# A minibinder against an alphaproteobacterial phosphoesterase

The target is a phosphoesterase or phosphohydrolase from Alphaproteobacteria, possibly one domain of a larger protein. The site combines a short helix, several histidine-rich loops and an arginine on a strand.

Target sequence: MTRTFFTADTHFGHASVIRMCGRPFATVDEMNREMIARWNAAVGPRDEIWHLGDFAYKMPVADARGIWDALNGRKSLIRGNHDKASVAEWGWESVHDLHEIAVDGRRVVLCHYPLAEWPAYFRDAIHLYGHVHGNRHVAGAVDVGVDCWDFRPVTLAEILARRTPPPIPPRQLEDWERAYIEQAKLEAERRALDEILGQRVDQSGGR

Starting binder, 74 residues: SRLLIELKKVFNEADMAILKEVMREVIGPASVDEEDDDEDEDELNDNVDKLAEGLIDKYGHDHPIVKELIAHFI

The predicted pose of the binder on its target:
Amino acid sequence: MTRTFFTADTHFGHASVIRMCGRPFATVDEMNREMIARWNAAVGPRDEIWHLGDFAYKMPVADARGIWDALNGRKSLIRGNHDKASVAEWGWESVHDLHEIAVDGRRVVLCHYPLAEWPAYFRDAIHLYGHVHGNRHVAGAVDVGVDCWDFRPVTLAEILARRTPPPIPPRQLEDWERAYIEQAKLEAERRALDEILGQRVDQSGGR
Amino acid sequence: SRLLIELKKVFNEADMAILKEVMREVIGPASVDEEDDDEDEDELNDNVDKLAEGLIDKYGHDHPIVKELIAHFI
Repeated sequence: MTRTFFTADTHFGHASVIRMCGRPFATVDEMNREMIARWNAAVGPRDEIWHLGDFAYKMPVADARGIWDALNGRKSLIRGNHDKASVAEWGWESVHDLHEIAVDGRRVVLCHYPLAEWPAYFRDAIHLYGHVHGNRHVAGAVDVGVDCWDFRPVTLAEILARRTPPPIPPRQLEDWERAYIEQAKLEAERRALDEILGQRVDQSGGR
Repeated sequence: SRLLIELKKVFNEADMAILKEVMREVIGPASVDEEDDDEDEDELNDNVDKLAEGLIDKYGHDHPIVKELIAHFI
């Protein structure tokens, strides 16, 4: 049975990211090797994986391609700010800037950047992002970057276990929708009251 | 520099004073004192890395200015 995984911000080749993000590796070669191993331990050859951007950085394109070829799974890319056109032209299953998928009956909105709101925000769609390396929190959304997940890809089940639901303001309804809902509530309340009292209270007789 | 121009879009004056001090040390005085934007993307990225490492040396990984730099520029 095939599974769906998510990751972001691997930054393969980026030696300075080790210090910047406090990554627990002594060298860029160790970092690359460990992340490849953890990816391949989690993701099987037939599994689907979404990389939400910033795949490689400060690495020759041919070397980054060698890493990409060694990684398991049917890979799709959501482009980050460091993903050059040459990287996006590899054999990804698909390439997007903003994309919505369904996983386990759940709507999932994918973008490299953390969004303030996303499609179906008020209908419990989850947003997955990267870019900020764990330095920002967005309620209702999850940073799937390697800095947040022990340098390995993760499933939606793992993501949902960590997610903080958004504060849900009242749905932004058009005036006609509000009027319709309010009228339906009033009719239901009137019906319930009439059943309890056995009659309708009539306020119009005060002429 | 181009880096200086981009940082001003994000950081307030107090933070910019800190950033400029570290930029002078780890990149060089011209990065602060010259108002041109002739850095290409690779040079800009190298200078962001230098600035981040210099800030970490002085203030540590958890300092708010370091976190904000990483969140916007990495």

Structures and outcomes are computed rather than measured, with each substitution's effect inferred from the predicted quality of the interface.

In the starting model, binder helix 4 faces target residues H14, S16, R19, M20, Y57 and K58. Binder helix 5 and the tail after it meet target M20, H82 and the stretch from H131 to R136. Each mutant is built on and compared with the parent sequence, meaning the best design up to that point.

## Around target M20

For the A52I mutant, the interface with the target is predicted to hold about as well as before. Binder A52, in helix 4, rests against target M20, and isoleucine does the same. Elsewhere, the binder's tail gains backbone hydrogen bonds to target H11 and H82 and a contact with H14. Neither these additions nor the larger hydrophobic side chain brings a clear benefit, so alanine stays.

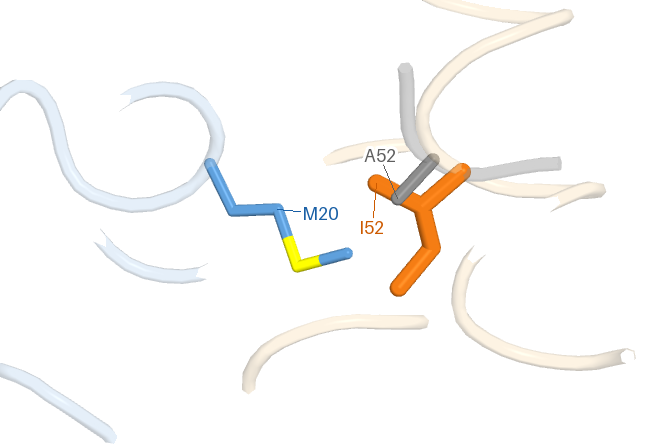
A52I beside target M20, with the old side chain in gray, the new one in orange and the target in blue. Here and below, any dashes link polar atoms that lie close in one sampled model; some don't hold up in repeat predictions, and the text doesn't count them.

Flag on I56V: a possible gain in predicted affinity. Binder I56, a turn further along helix 4, lies against target M20, whereas valine only grazes R19 and M20. Binder E53 also settles against target S16. Removing a methyl group may let the helix sit more comfortably while keeping this position nonpolar. I56V enters the parent sequence.

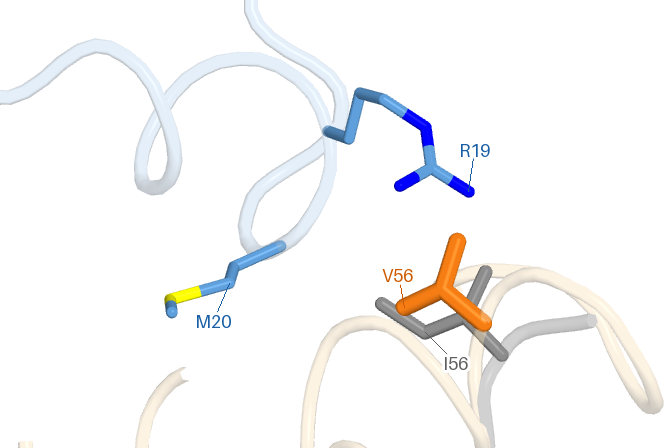
I56V with target R19 and M20.

If the binder undergoes I74K, its complex with the target is expected to form about as readily. The terminal isoleucine contacts target M20 and H133 and makes a backbone hydrogen bond to H82. Lysine keeps only the M20 contact, plausibly through the hydrocarbon part of its side chain. The other interactions seem to matter little at this chain end. I74 is retained.

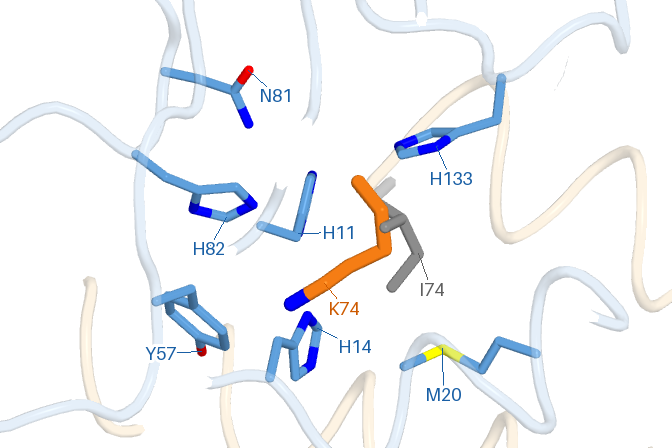
I74K among target H11, H14, M20, Y57, N81, H82 and H133.

With V56Q in place, the binder is predicted to hold the target far more loosely. In place of valine's light touch, glutamine lies against target M20 and hydrogen-bonds to its backbone. However, binder E53 no longer nestles against target S16, and binder H61 loses contact with target G22. The longer, polar side chain may buy its hydrogen bond at the expense of the surrounding fit. V56 stays.

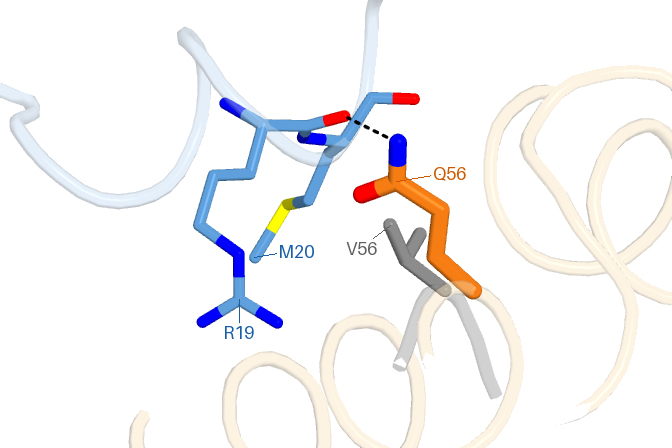
V56Q with target R19 and M20.

## Target K58 and R136

For the D46H mutant, modelled binding is essentially unchanged. Binder D46, in helix 4, forms a salt bridge with target K58, while histidine only brushes that lysine. This ion pair appears dispensable, perhaps because water competes well for both charges. The parent sequence keeps D46.

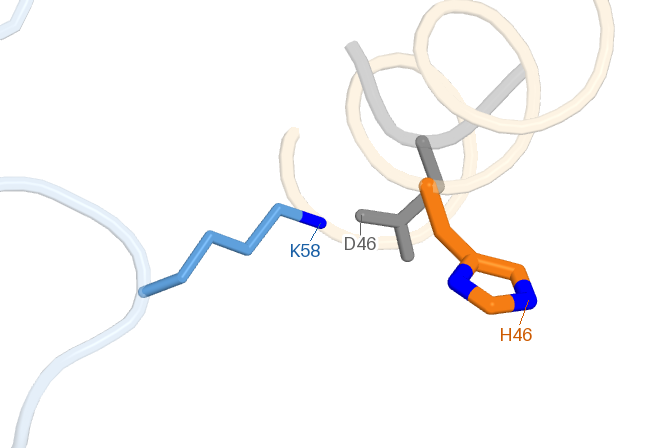
D46H beside target K58.

Flag on A71W: possibly no effect on predicted affinity. Binder A71, in helix 5, touches target V132, and tryptophan extends the contact to P114, H131 and R136. Binder N45 gains a backbone hydrogen bond to target K58, while binder I70 loses contact with target H133. There seems to be room for a large ring but no net reward for it, and A71 stays.

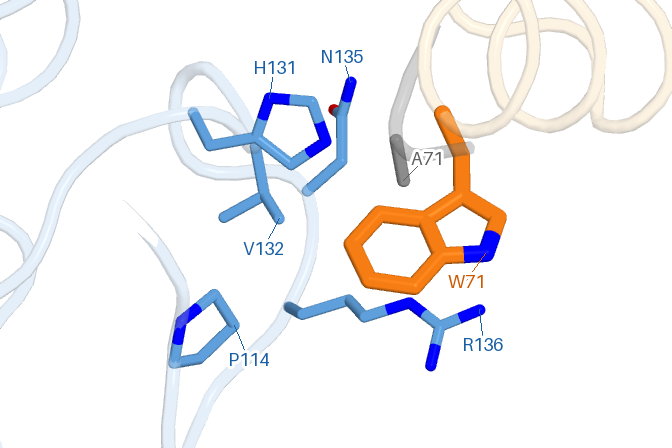
A71W with target P114, H131, V132, N135 and R136.

## The target helix at S16 and R19

If the binder takes D57E, the complex is predicted to form as readily as before. Aspartate and glutamate at this helix 4 position both make a salt bridge with target R19. The long, flexible arginine can probably accommodate either reach. D57 is kept.

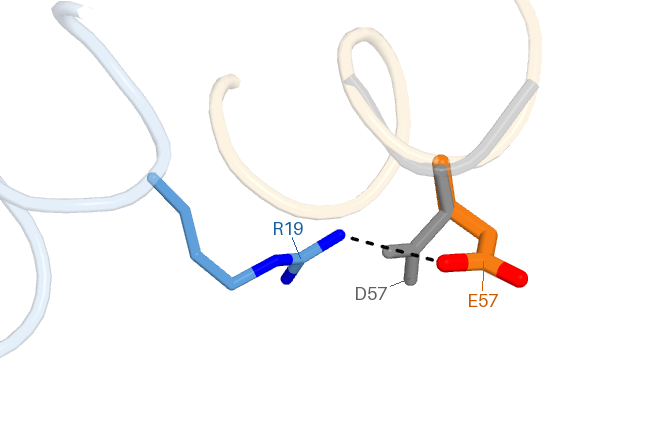
D57E beside target R19.

Once E53Y is introduced, the binder is expected to grip the target more loosely. Binder E53, also in helix 4, sits against target S16 and hydrogen-bonds to it. Tyrosine leans on target R19 instead, and the salt bridge from binder D49 to target K58 disappears. An aromatic contact seems a poor exchange for these polar interactions, so E53 remains.

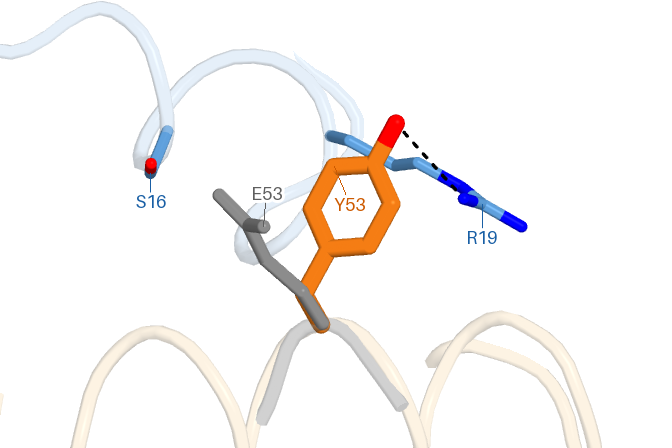
E53Y with target S16 and R19.

For the V56W mutant, the computed interface binds far worse. Valine lightly touches target R19 and M20, whereas tryptophan lies against R19 alone. Binder E53 gains a salt bridge to R19 but loses its close fit with target S16, and binder H61 parts from target G22. Glutamine causes the same losses, which suggests that a long side chain here, polar or aromatic, disturbs how the binder seats. Valine stays.

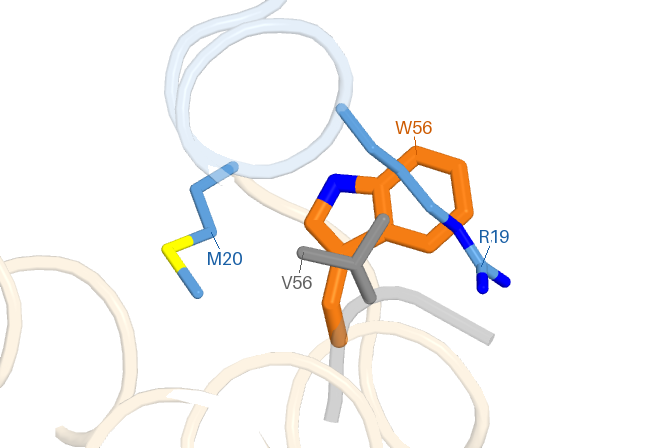
V56W with target R19 and M20.

## The target loop at Y57 and K58

Flag on D46S: predicted affinity may be unaffected. Serine gives up the aspartate's salt bridge to target K58 and only skims Y57 and K58. As with histidine, losing the negative charge at this position has no evident cost. There is no gain either, and D46 is retained.

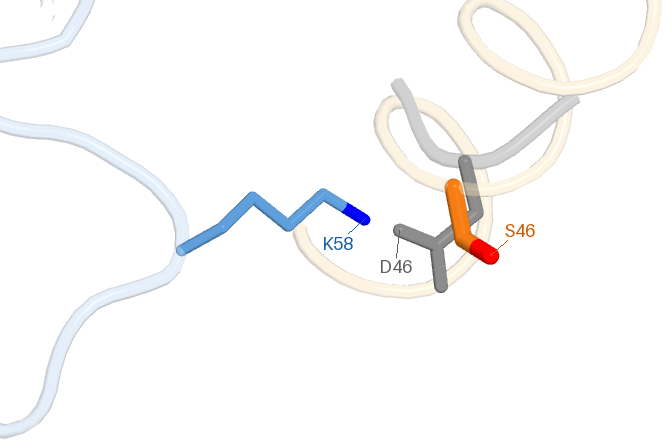
D46S beside target K58.

If the binder undergoes N45Q, the modelled complex forms about as readily. Binder N45, in helix 4, rests on target Y57, and the longer glutamine also reaches target H82. The extra reach appears to add little, so the parent sequence is unchanged.

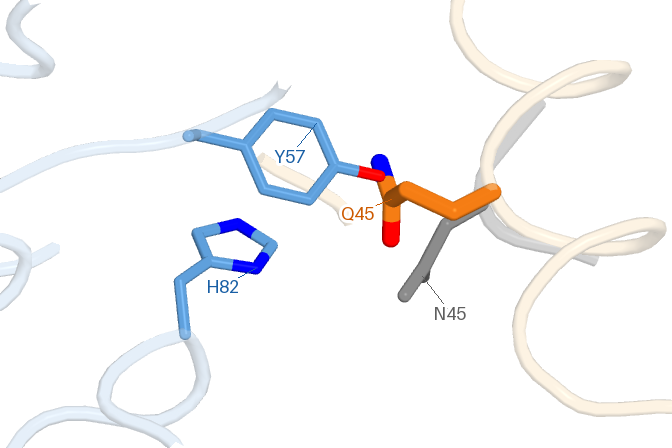
N45Q with target Y57 and H82.

## Along binder helix 4

Once A52G is introduced, the binder is predicted to hold the target more tightly. Alanine sits against target M20, while glycine hardly meets it. Binder D49 also loses its M20 contact, and binder E53 gains a salt bridge to target R19. Glycine usually costs helix stability, but here it may allow a small shift that favors the ion pair. Since isoleucine is tolerated, simple crowding does not explain the result. A52G joins I56V in the parent sequence.

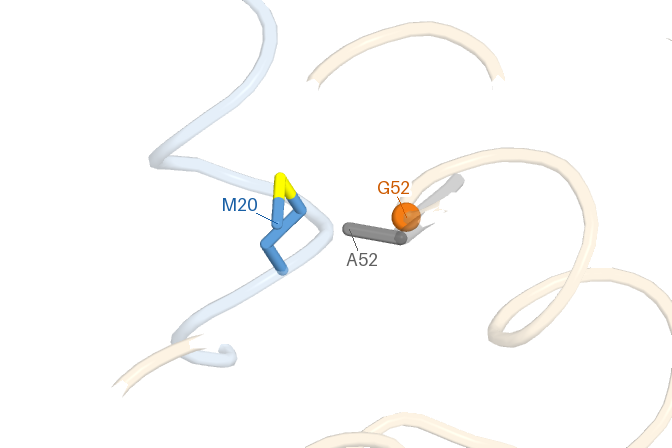
A52G beside target M20.

For the D49N mutant, the interface is predicted to bind worse. Binder D49 hydrogen-bonds to target H14, lies against H14 and S16, and forms a salt bridge with K58. Asparagine keeps the hydrogen bond and the S16 contact, but loses the salt bridge and the close fit against H14. The two side chains are nearly the same shape, so charge is the likely difference. D49 stays.

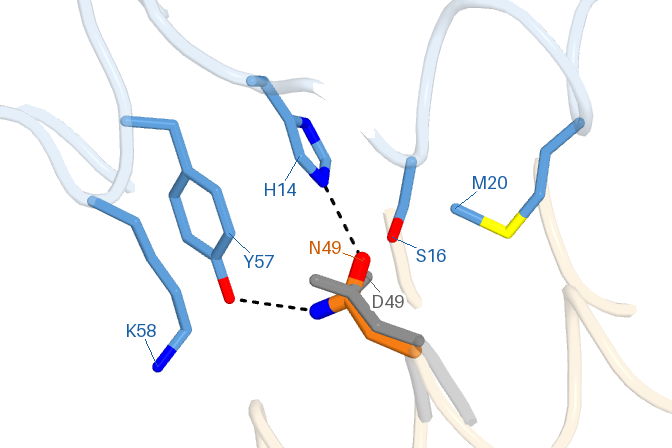
D49N among target H14, S16, M20, Y57 and K58.

Flag on E53G: a possible large loss of predicted affinity. Binder E53 now has a salt bridge to target R19 as well as its hydrogen bond and close contact with S16. Glycine leaves only a backbone hydrogen bond to R19. Losing the side chain probably removes a central anchor, and adjacent glycines at 52 and 53 may also loosen the helix. E53 is kept.

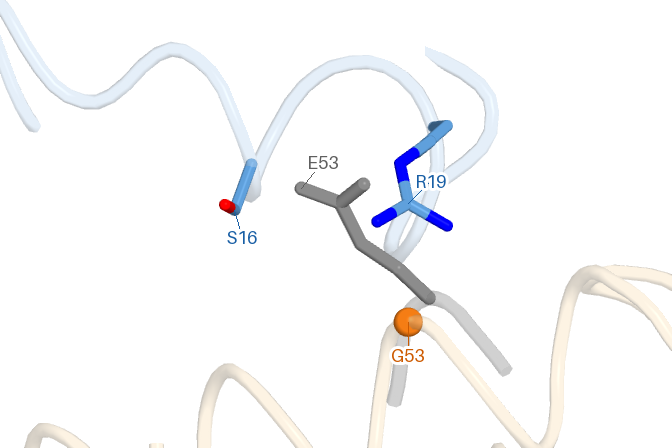
E53G with target S16 and R19.

With E41V in place, the binder is expected to hold the target as before. Neither glutamate nor valine at this earlier position in helix 4 makes a lasting contact with the target, which fits the neutral result. E41 remains.

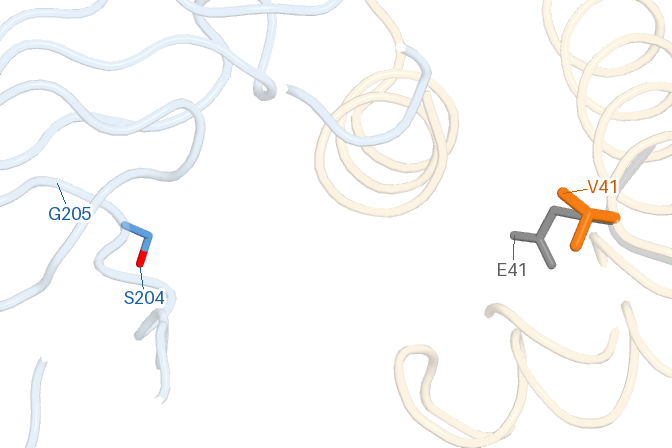
E41V with target S204 and G205.

For the N45F mutant, predicted binding is about the same. In the current parent sequence, N45 rests on target Y57 and hydrogen-bonds to it. Phenylalanine contacts target Y57 and H82 and makes a backbone hydrogen bond to Y57. An aromatic ring seems to serve as well as either amide, with no advantage, so N45 stays.

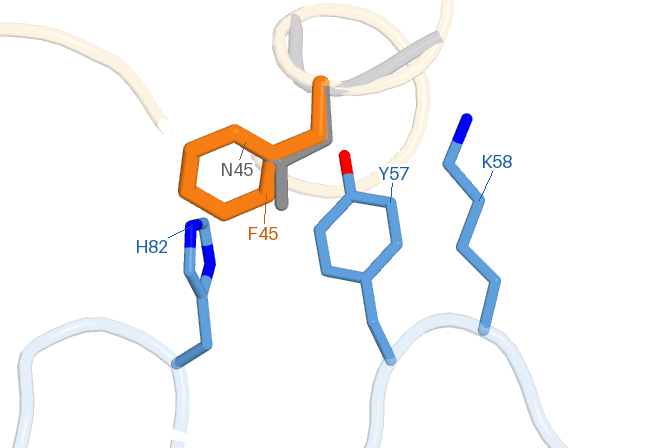
N45F with target Y57, K58 and H82, the old binder laid onto the new pose.

## Binder helix 5 and the target loop around H133

Flag on I70V: a possible rise in predicted affinity. Binder I70 contacts target M20, C21 and H133, and valine keeps M20 and H133 while letting go of C21. The smaller branched side chain may fit more easily between the target's helix and loop, though the contacts alone do not explain the gain. I70V is carried into the parent sequence.

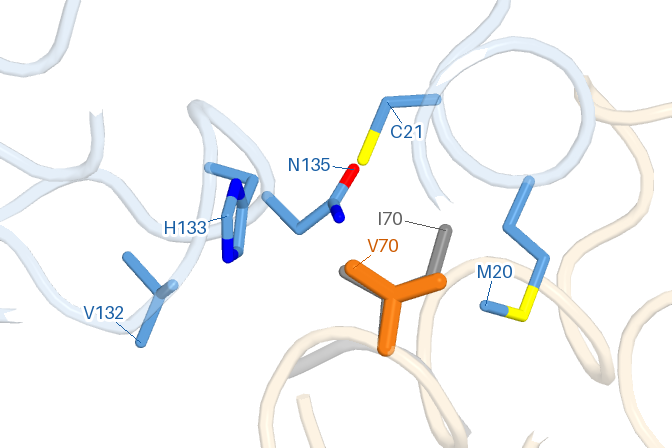
I70V among target M20, C21, V132, H133 and N135.

If the binder takes A71V, the complex is expected to form about as readily. Valine keeps alanine's backbone hydrogen bond to target H131 and its contact with V132, and also reaches N135 and R136. Binder V70 picks up target C21, but binder H72 loses its hydrogen bond to target R136, and binder I74 parts from target H133. The gains and losses may cancel, and A71 is retained.

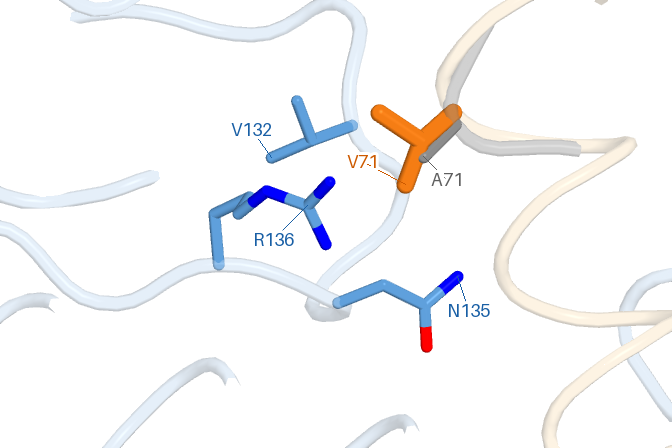
A71V with target V132, N135 and R136, the old binder laid onto the new pose.

## The whole interface

The best design of the series carries A52G, I56V and I70V. It is predicted to bind far better than the starting binder, and its interface is modelled with confidence.

Final sequence: SRLLIELKKVFNEADMAILKEVMREVIGPASVDEEDDDEDEDELNDNVDKLGEGLVDKYGHDHPIVKELVAHFI

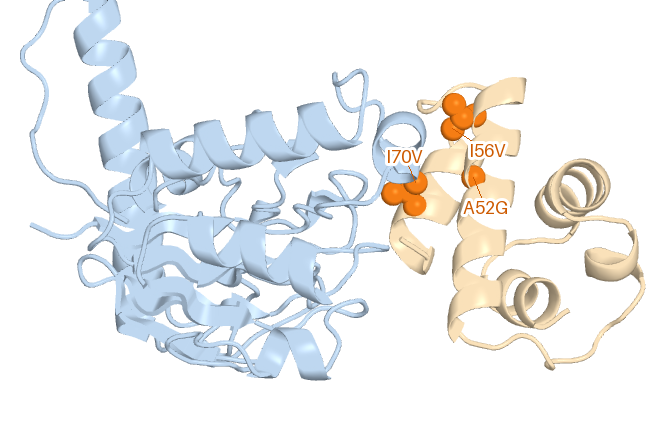
The final complex, with the target in pale blue, the binder in pale orange and the side chains that differ from the start as orange spheres.

The predictions favor a binder anchored by acidic side chains at positions 49 and 53. Binder D49 engages target H14, S16 and K58, and binder E53 engages target S16 and R19. Around target M20 they favor compact residues, with glycine at binder position 52 and valine at 56 and 70. Binder D57 pairs with target R19, and glutamate serves equally well. Binder H61 meets target G22, K67 meets target N135, and E68 and H72 meet target R136, although no substitution tests their importance.

Binder positions 45, 46, 71 and 74 tolerate the replacements tried, as does 41 outside the interface, and extra contacts from larger side chains at 45 and 71 bring no predicted benefit. The changes to avoid, by these predictions, are a long or bulky side chain at 56, loss of the charge at 49, and replacement of the glutamate at 53 by an aromatic residue or by glycine.